# Editing an antibody against a TusA family sulfurtransferase

The target was a TusA family sulfurtransferase from the Terrabacteria group: MTGPSAPAAVLDNRSAPCAIGLIRAAERVRALAPGQELEVLSRDRFAPYEVPLWAERDGHALLAQERTGLWPRRYWRFRIRRG

The starting binder was an antibody Fv: VH: EVQLQQSGPELVQPGASVKISCKTSGYTSTNLIIHWVKQSHGKSLEWIGGIRVRNGKTSYKQSFKDKATLTVDKSSSTAYMELNSLTSEDSAVYYCATGGGRYWGQGTLVTVSA VL: DILLTQSPAILSVSPGERVSFSCRASQSVSIFFHWFQQRINGSPRLLIEYISILLSGIPSRFSGSGSGTDFTLTINSVESEDIADYYCQQYGSRRWTFGSGTKLEIK

This is the structural model for those sequences.
Amino acid sequence: MTGPSAPAAVLDNRSAPCAIGLIRAAERVRALAPGQELEVLSRDRFAPYEVPLWAERDGHALLAQERTGLWPRRYWRFRIRRG
Amino acid sequence: EVQLQQSGPELVQPGASVKISCKTSGYTSTNLIIHWVKQSHGKSLEWIGGIRVRNGKTSYKQSFKDKATLTVDKSSSTAYMELNSLTSEDSAVYYCATGGGRYWGQGTLVTVSA
Amino acid sequence: DILLTQSPAILSVSPGERVSFSCRASQSVSIFFHWFQQRINGSPRLLIEYISILLSGIPSRFSGSGSGTDFTLTINSVESEDIADYYCQQYGSRRWTFGSGTKLEIK
Repeated sequence: MTGPSAPAAVLDNRSAPCAIGLIRAAERVRALAPGQELEVLSRDRFAPYEVPLWAERDGHALLAQERTGLWPRRYWRFRIRRG
Repeated sequence: EVQLQQSGPELVQPGASVKISCKTSGYTSTNLIIHWVKQSHGKSLEWIGGIRVRNGKTSYKQSFKDKATLTVDKSSSTAYMELNSLTSEDSAVYYCATGGGRYWGQGTLVTVSA
Repeated sequence: DILLTQSPAILSVSPGERVSFSCRASQSVSIFFHWFQQRINGSPRLLIEYISILLSGIPSRFSGSGSGTDFTLTINSVESEDIADYYCQQYGSRRWTFGSGTKLEIK
């Protein structure tokens, strides 16, 4: 099975509001080379709406978006490939 | 380095159509959206629409839906905007842009003769 | 559709003065709010993205602030190279909205 390798960076935004978390993600992805992957973790209820919009605007690929973790501490996990 | 190169200036007669090109280079992905912007002389920027290179999906400002047609040729990494039924009000500089506005073409002047 | 209202239309200041540009959105736009500069005969240039993040190469005299519907671009000490039009911009799903622009003049 040839799944993606480990991401080049993991940004844990699970304790941050979505707006602050997105600013951090925008800054962090700029440090990656094109084609490298960033994993973003978030508990914010707006993340599944705003992360895709951020990736779309900045020309990144949203490779995966999933709700994970154990109830009641579930969170979102996003995989972003820098465009 | 990302670059957008637009086709050269156009002088056209009323009622004609014009097709402007925007060639992208320096990107490693087709997941871009190419946006088009109109600027009449001495006036503000006006968004026309956008097209995703990967799948050709478009969105338009309502006032441009019957004026502009956006297309893309993935094999040449070139986006196009066709303006139809030209009038003097269409005389403007037209820009393409991508990367959320980080990268802009140099602009294409369209002049519709009176 | 979101309307962006910029005021004033023209700012006329002396070199070294602090200047602020105002942009008001007709509804909340979250963080998808940006500022552009356009010098005469030039293409638009992105200065600030996501309200307050300066692009690489933009002088530190530029700053952005605001939230919700009210946003401000500030130049803390204007230089002659800053003569330009300034536009606010909101990004939505595949859509862009620009403000009407503010022209900066240097006395």

The site lay mainly on two helical stretches of the target. One carried Ala19, Leu22, Ile23, Ala26, Glu27 and Arg30. The other carried Tyr49, Glu50, Leu53 and Trp54, followed by the charged run of Glu56, Arg57 and Asp58.

Antibody residues are marked H: (heavy) or L: (light) and numbered sequentially along each chain; unprefixed residues belong to the target. All structures and outcomes were computed rather than measured, with each outcome reflecting how a model rated the predicted interface. Each trial edited the working design, the best one up to that point.

## Trial 1: H:Arg102, L:Ile31 and L:His34

The edits were H:arginine 102 to leucine, L:isoleucine 31 to leucine and L:histidine 34 to asparagine. The arginine had formed a salt bridge with Asp58 while sitting near Arg57, the isoleucine had touched Ala19 and Leu22, and the histidine had hydrogen-bonded to Arg57.

The variant ranked far lower and was dropped. It had no reliable modelled pose. Losing polar partners for Arg57 and Asp58 may have hurt, but no single edit could be blamed.

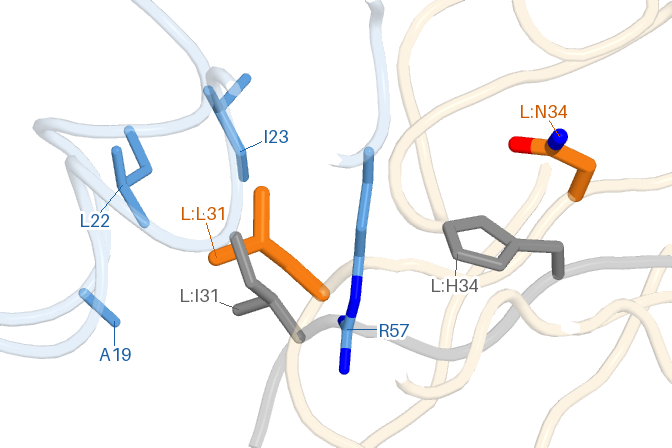
L:isoleucine 31 to leucine and L:histidine 34 to asparagine, with old side chains gray, new ones orange, and target residues Ala19, Leu22, Ile23 and Arg57 blue. These views use one predicted model apiece and draw its polar contacts as dashes; the text goes by what most predictions agree on, which may be fewer bonds.

## Trial 2: L:Ile53

In CDR-L2, L:isoleucine 53 to leucine reshaped a side chain that had rested against Ile23.

Predicted binding was essentially unchanged, and the edit was not kept. Leucine reached Glu27 and Arg30 as well as Ile23, but the wider contact brought no evident benefit.

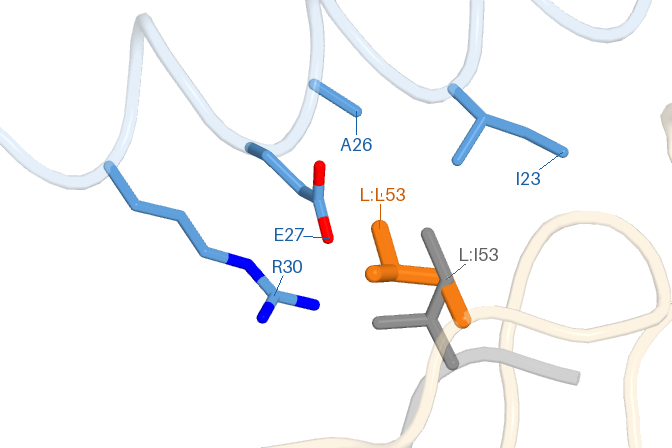
L:isoleucine 53 to leucine, beside Ile23, Ala26, Glu27 and Arg30.

## Trial 3: L:Ser93

L:serine 93 to isoleucine enlarged a CDR-L3 residue that had only grazed Leu53.

The edit was computed to be neutral and was set aside. Isoleucine also just skimmed Leu53, so its hydrophobic bulk probably found little to bury against. Elsewhere, L:Ile53 gained contact with Glu27.

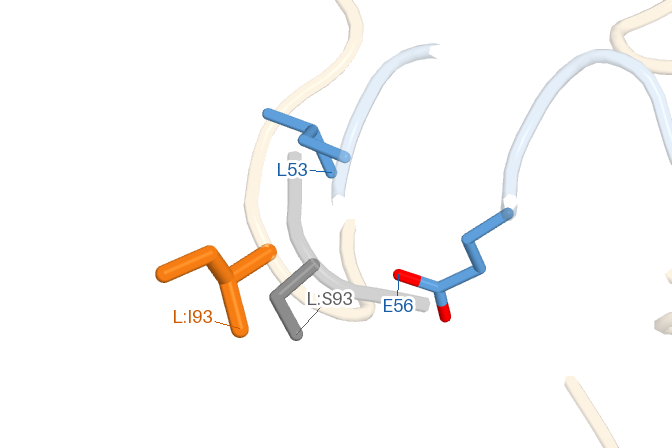
L:serine 93 to isoleucine, near Leu53 and Glu56.

## Trial 4: L:Tyr50

L:tyrosine 50 to phenylalanine removed a hydroxyl. The tyrosine had lain against Trp54, Arg57 and Asp58, hydrogen-bonding to the last two.

The variant ranked about level, and tyrosine stayed. Phenylalanine contacted Ile23 instead, suggesting that the hydrogen bonds were dispensable or that the new hydrophobic contact offset their loss.

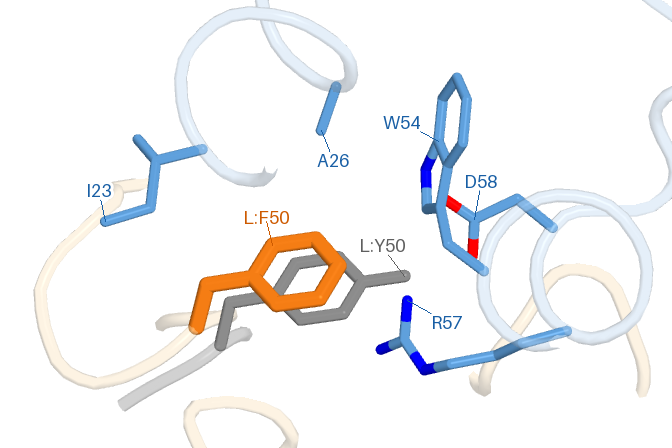
L:tyrosine 50 to phenylalanine, among Ile23, Ala26, Trp54, Arg57 and Asp58.

## Trial 5: H:Gly100, H:Arg102 and L:Leu54

This trial combined H:glycine 100 to glutamine, H:arginine 102 to tyrosine and L:leucine 54 to lysine. The glycine backbone had hydrogen-bonded to Arg57 and the arginine had paired with Asp58, while the leucine had no consistent target contact.

Together the edits were predicted to impair binding severely and were discarded. The model could not place the variant with confidence. A side chain at H:100 may have crowded Arg57 or distorted CDR-H3, though that edit was not tested alone.

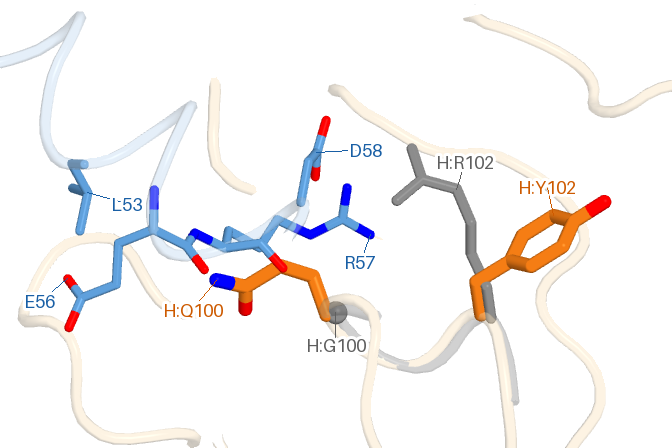
H:glycine 100 to glutamine and H:arginine 102 to tyrosine, laid onto the earlier design's pose beside Leu53, Glu56, Arg57 and Asp58.

## Trial 6: H:Ser29, L:Phe32 and L:Tyr91

The edits were H:serine 29 to lysine, L:phenylalanine 32 to tyrosine and L:tyrosine 91 to proline. The serine had brushed Gly83, the phenylalanine had covered Glu50, Leu53 and Trp54, and the tyrosine had leaned on Leu53 and Arg57.

The combination was computed to be strongly unfavorable and was rejected. No dependable pose emerged. Proline removed an aromatic ring and could have bent CDR-L3, but the other edits may also have contributed.

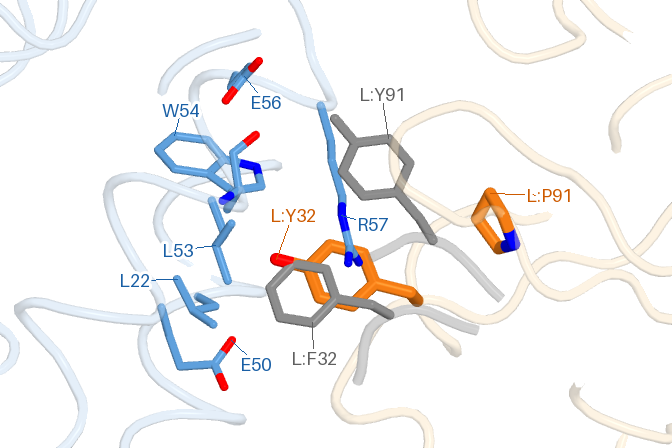
L:phenylalanine 32 to tyrosine and L:tyrosine 91 to proline, facing Glu50, Leu53, Trp54 and Arg57.

## Trial 7: L:Glu49

L:glutamate 49 to serine replaced a framework residue that had formed salt bridges with Arg30 and Arg57, close to the like-charged Asp58.

The variant ranked lower, so glutamate remained. The new pose was uncertain, but a short, neutral serine could not form those bridges. Their attraction probably outweighed any repulsion from Asp58.

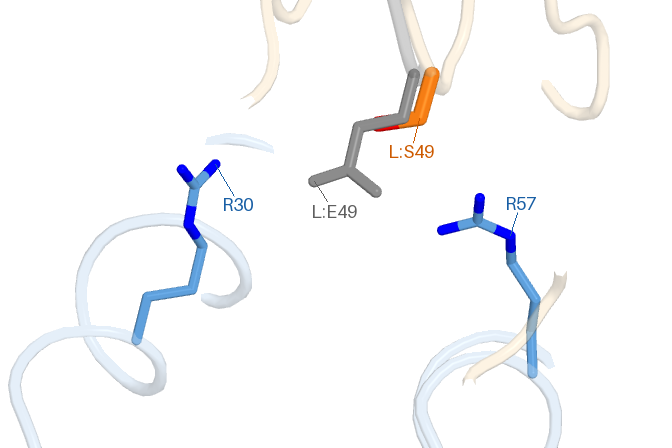
L:glutamate 49 to serine, laid onto the earlier design's pose with Arg30 and Arg57.

## Trial 8: L:Gly92

L:glycine 92 to phenylalanine put a ring at a CDR-L3 position that had made only glancing contact with Leu53.

The edit was predicted to improve binding and entered the working design. Phenylalanine settled against Tyr49 and Glu50, its backbone hydrogen-bonded to Tyr49, and L:Arg94 gained contact with Leu53. The ring likely helped by covering surface that glycine could not reach.

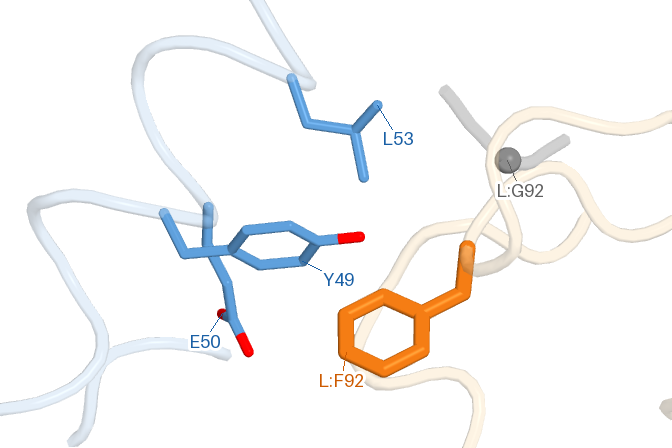
L:glycine 92 to phenylalanine, beside Tyr49, Glu50 and Leu53.

## Trial 9: L:Ile31

In CDR-L1, L:isoleucine 31 to valine shortened the side chain that had met Ala19 and Leu22.

This variant ranked higher and became the working design. Valine held both contacts and added Ile23. The smaller branched side chain may have let the loop sit more snugly on this hydrophobic patch.

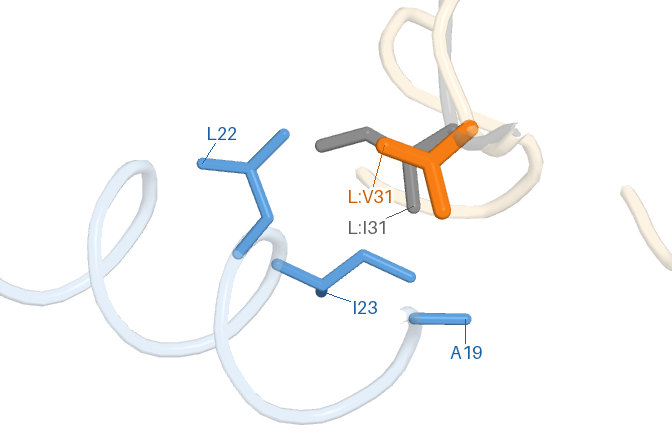
L:isoleucine 31 to valine, against Ala19, Leu22 and Ile23.

## Trial 10: L:Arg94

L:arginine 94 to tyrosine exchanged a residue that had touched Leu53 and formed a salt bridge with Glu56.

The edit was predicted to impair binding greatly, and arginine was retained. Tyrosine still reached Leu53, but the bridge vanished, along with a hydrogen bond from L:Tyr91 to Glu56. Packing apparently could not substitute for a positive charge here.

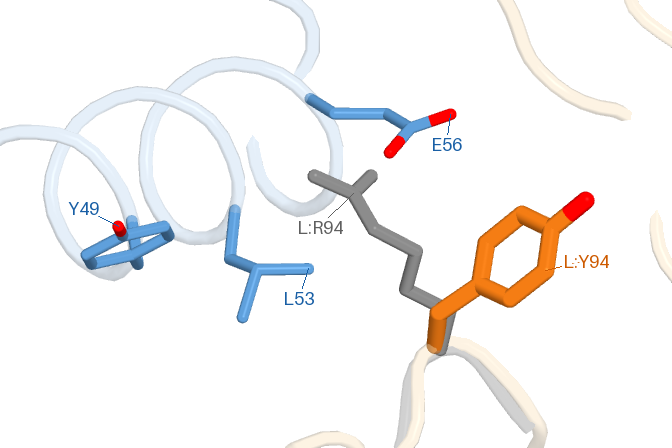
L:arginine 94 to tyrosine, near Tyr49, Leu53 and Glu56.

## Trial 11: H:Arg52, H:Gly100 and L:Ser52

This trial joined H:arginine 52 to tyrosine, H:glycine 100 to glutamate and L:serine 52 to phenylalanine. The arginine had formed a salt bridge with Glu56, the glycine backbone had hydrogen-bonded to Arg57, and the serine had just reached Ile23.

The variant ranked far lower and was abandoned. Without a trustworthy pose, contacts could not explain why. As in trial 5, replacing H:Gly100 was one possible cause.

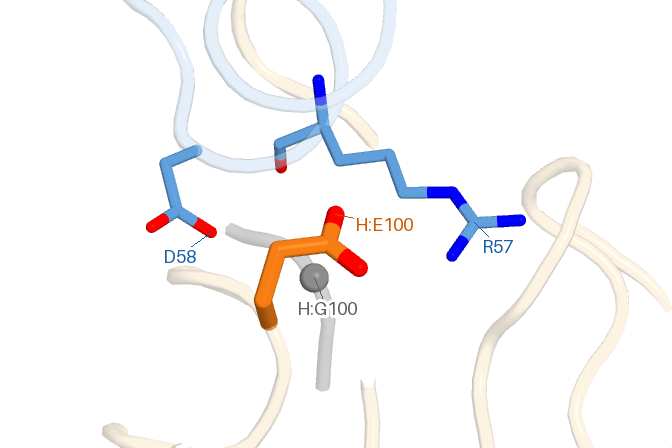
H:glycine 100 to glutamate, beside Arg57 and Asp58.

## Trial 12: L:Ser30

L:serine 30 to alanine took the hydroxyl from a residue that had hydrogen-bonded to Glu50.

Computed binding hardly moved, and serine stayed. Alanine kept only a faint contact with Glu50. The bond probably contributed little, as is common when water can serve as an alternative partner.

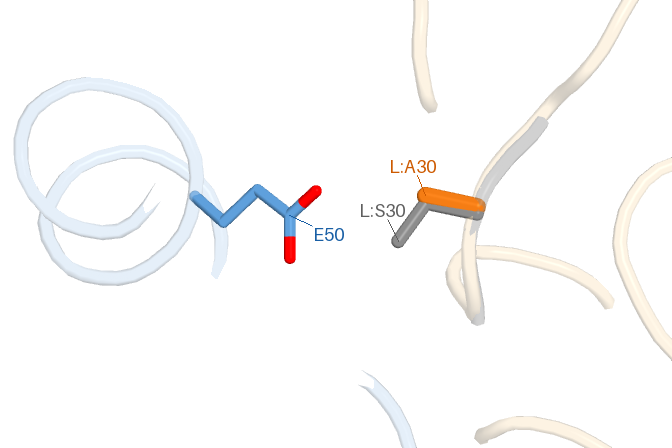
L:serine 30 to alanine, next to Glu50.

## Trial 13: L:Leu54

L:leucine 54 to valine trimmed a residue that by then lightly touched Arg30.

The variant ranked about the same and was not adopted. Valine made no lasting target contact. H:Arg102 exchanged its proximity to Arg57 for contact with Arg30 and lost its Asp58 salt bridge, hinting that this bridge was not essential.

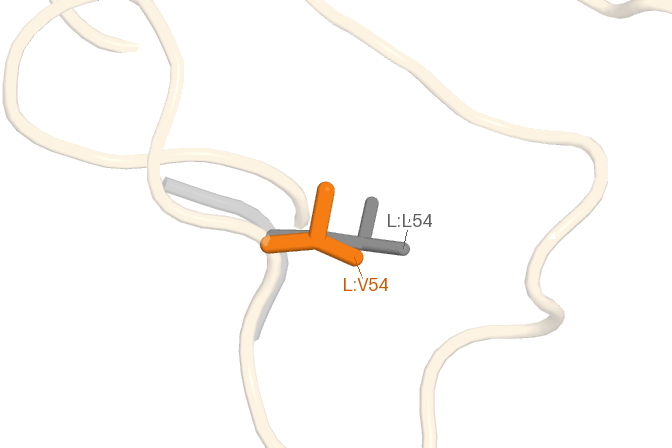
L:leucine 54 to valine, with no target residue close enough to be drawn.

## Trial 14: L:Phe32, L:Tyr91 and L:Phe92

The edits were L:phenylalanine 32 to leucine, L:tyrosine 91 to glutamine and L:phenylalanine 92 to glycine. L:Phe32 had contacted Leu22, Glu50, Leu53 and Trp54. L:Tyr91 had touched Leu53 and Arg57 and hydrogen-bonded to Glu56, while L:Phe92 had engaged Tyr49.

The set was computed to be highly unfavorable and was discarded. Leucine retained only Leu53, glutamine touched and hydrogen-bonded to Arg57, and glycine lost hold of the target. L:Arg94 gained packing against Glu56. Stripping away so much aromatic surface was the likely cause, although only position L:92 had been varied alone.

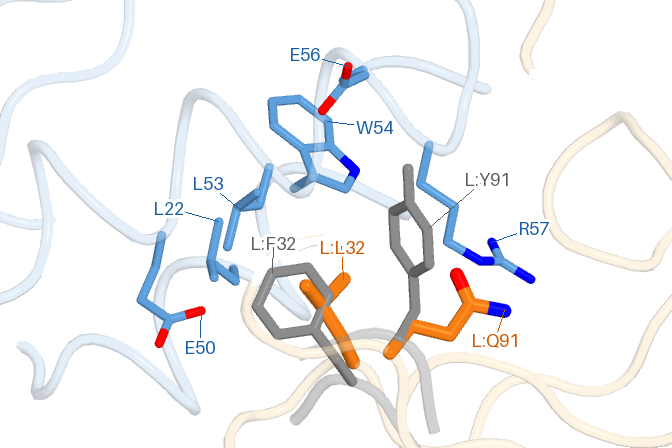
L:phenylalanine 32 to leucine and L:tyrosine 91 to glutamine, among Leu22, Glu50, Leu53, Trp54, Glu56 and Arg57.

## Trial 15: H:Arg52, L:Ile53 and L:Leu54

This trial combined H:arginine 52 to lysine, L:isoleucine 53 to leucine and L:leucine 54 to arginine. H:Arg52 had formed a salt bridge with Glu56, L:Ile53 had rested on Ile23, Ala26 and Glu27, and L:Leu54 had grazed Arg30.

The combination was predicted to improve binding and was kept. L:Leu53 extended its contacts to Arg30, the L:Arg54 backbone hydrogen-bonded to Arg30, and L:Glu49 regained an Arg30 salt bridge that had lapsed. Meanwhile, H:Lys52 scarcely reached Glu56, and hydrogen bonds were lost from H:Asn31 to the His60 backbone and from L:Tyr91 to Glu56. Closer engagement of Arg30 may have outweighed those losses. No single edit could take the credit, and leucine at L:53 had been neutral alone in trial 2.

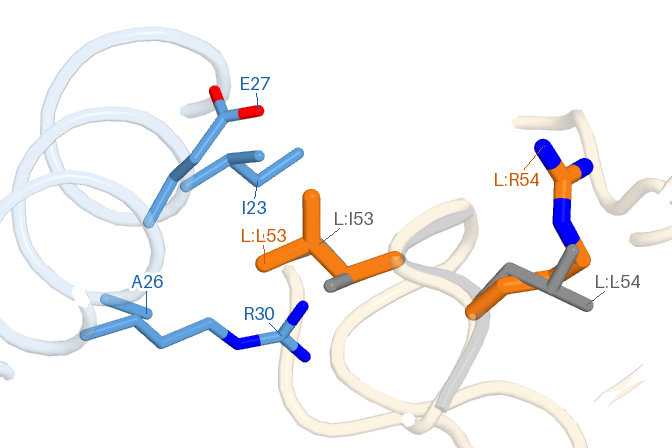
L:isoleucine 53 to leucine and L:leucine 54 to arginine, beside Ile23, Ala26, Glu27 and Arg30.

## The final design and what the predictions favored

The best design overall came from trial 15: VH: EVQLQQSGPELVQPGASVKISCKTSGYTSTNLIIHWVKQSHGKSLEWIGGIKVRNGKTSYKQSFKDKATLTVDKSSSTAYMELNSLTSEDSAVYYCATGGGRYWGQGTLVTVSA VL: DILLTQSPAILSVSPGERVSFSCRASQSVSVFFHWFQQRINGSPRLLIEYISLRLSGIPSRFSGSGSGTDFTLTINSVESEDIADYYCQQYFSRRWTFGSGTKLEIK

It carried H:Lys52, L:Val31, L:Leu53, L:Arg54 and L:Phe92. It ranked far higher than the start, and its interface was predicted with moderate confidence.

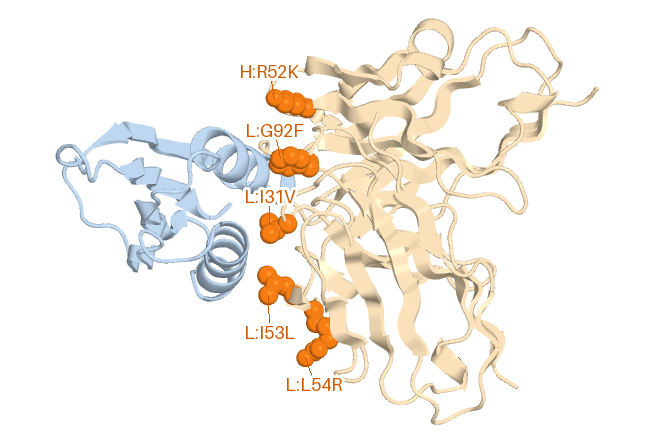
The whole final complex, with the target pale blue, the binder pale orange and side chains that differ from the start as orange spheres.

The predictions favored an interface carried largely by the light chain. Aromatic rings at L:32, L:91 and L:92 covered the helix from Tyr49 to Arg57, while a compact valine at L:31 suited Ala19, Leu22 and Ile23. Around that packing, they favored opposite charges: arginine at L:94 for Glu56, and glutamate at L:49 for Arg30 and Arg57. Leucine at L:53 and arginine at L:54, both beside Arg30, were favored as a set with lysine at H:52. The hydroxyls at L:30 and L:50, and extra bulk at L:93, made little computed difference.

The clearest things to avoid were uncharged replacements at L:94 and L:49. On less direct evidence from combined edits, the predictions also favored keeping H:Gly100, H:Arg102 and L:His34 around Arg57 and Asp58, and disfavored stripping the aromatic cluster.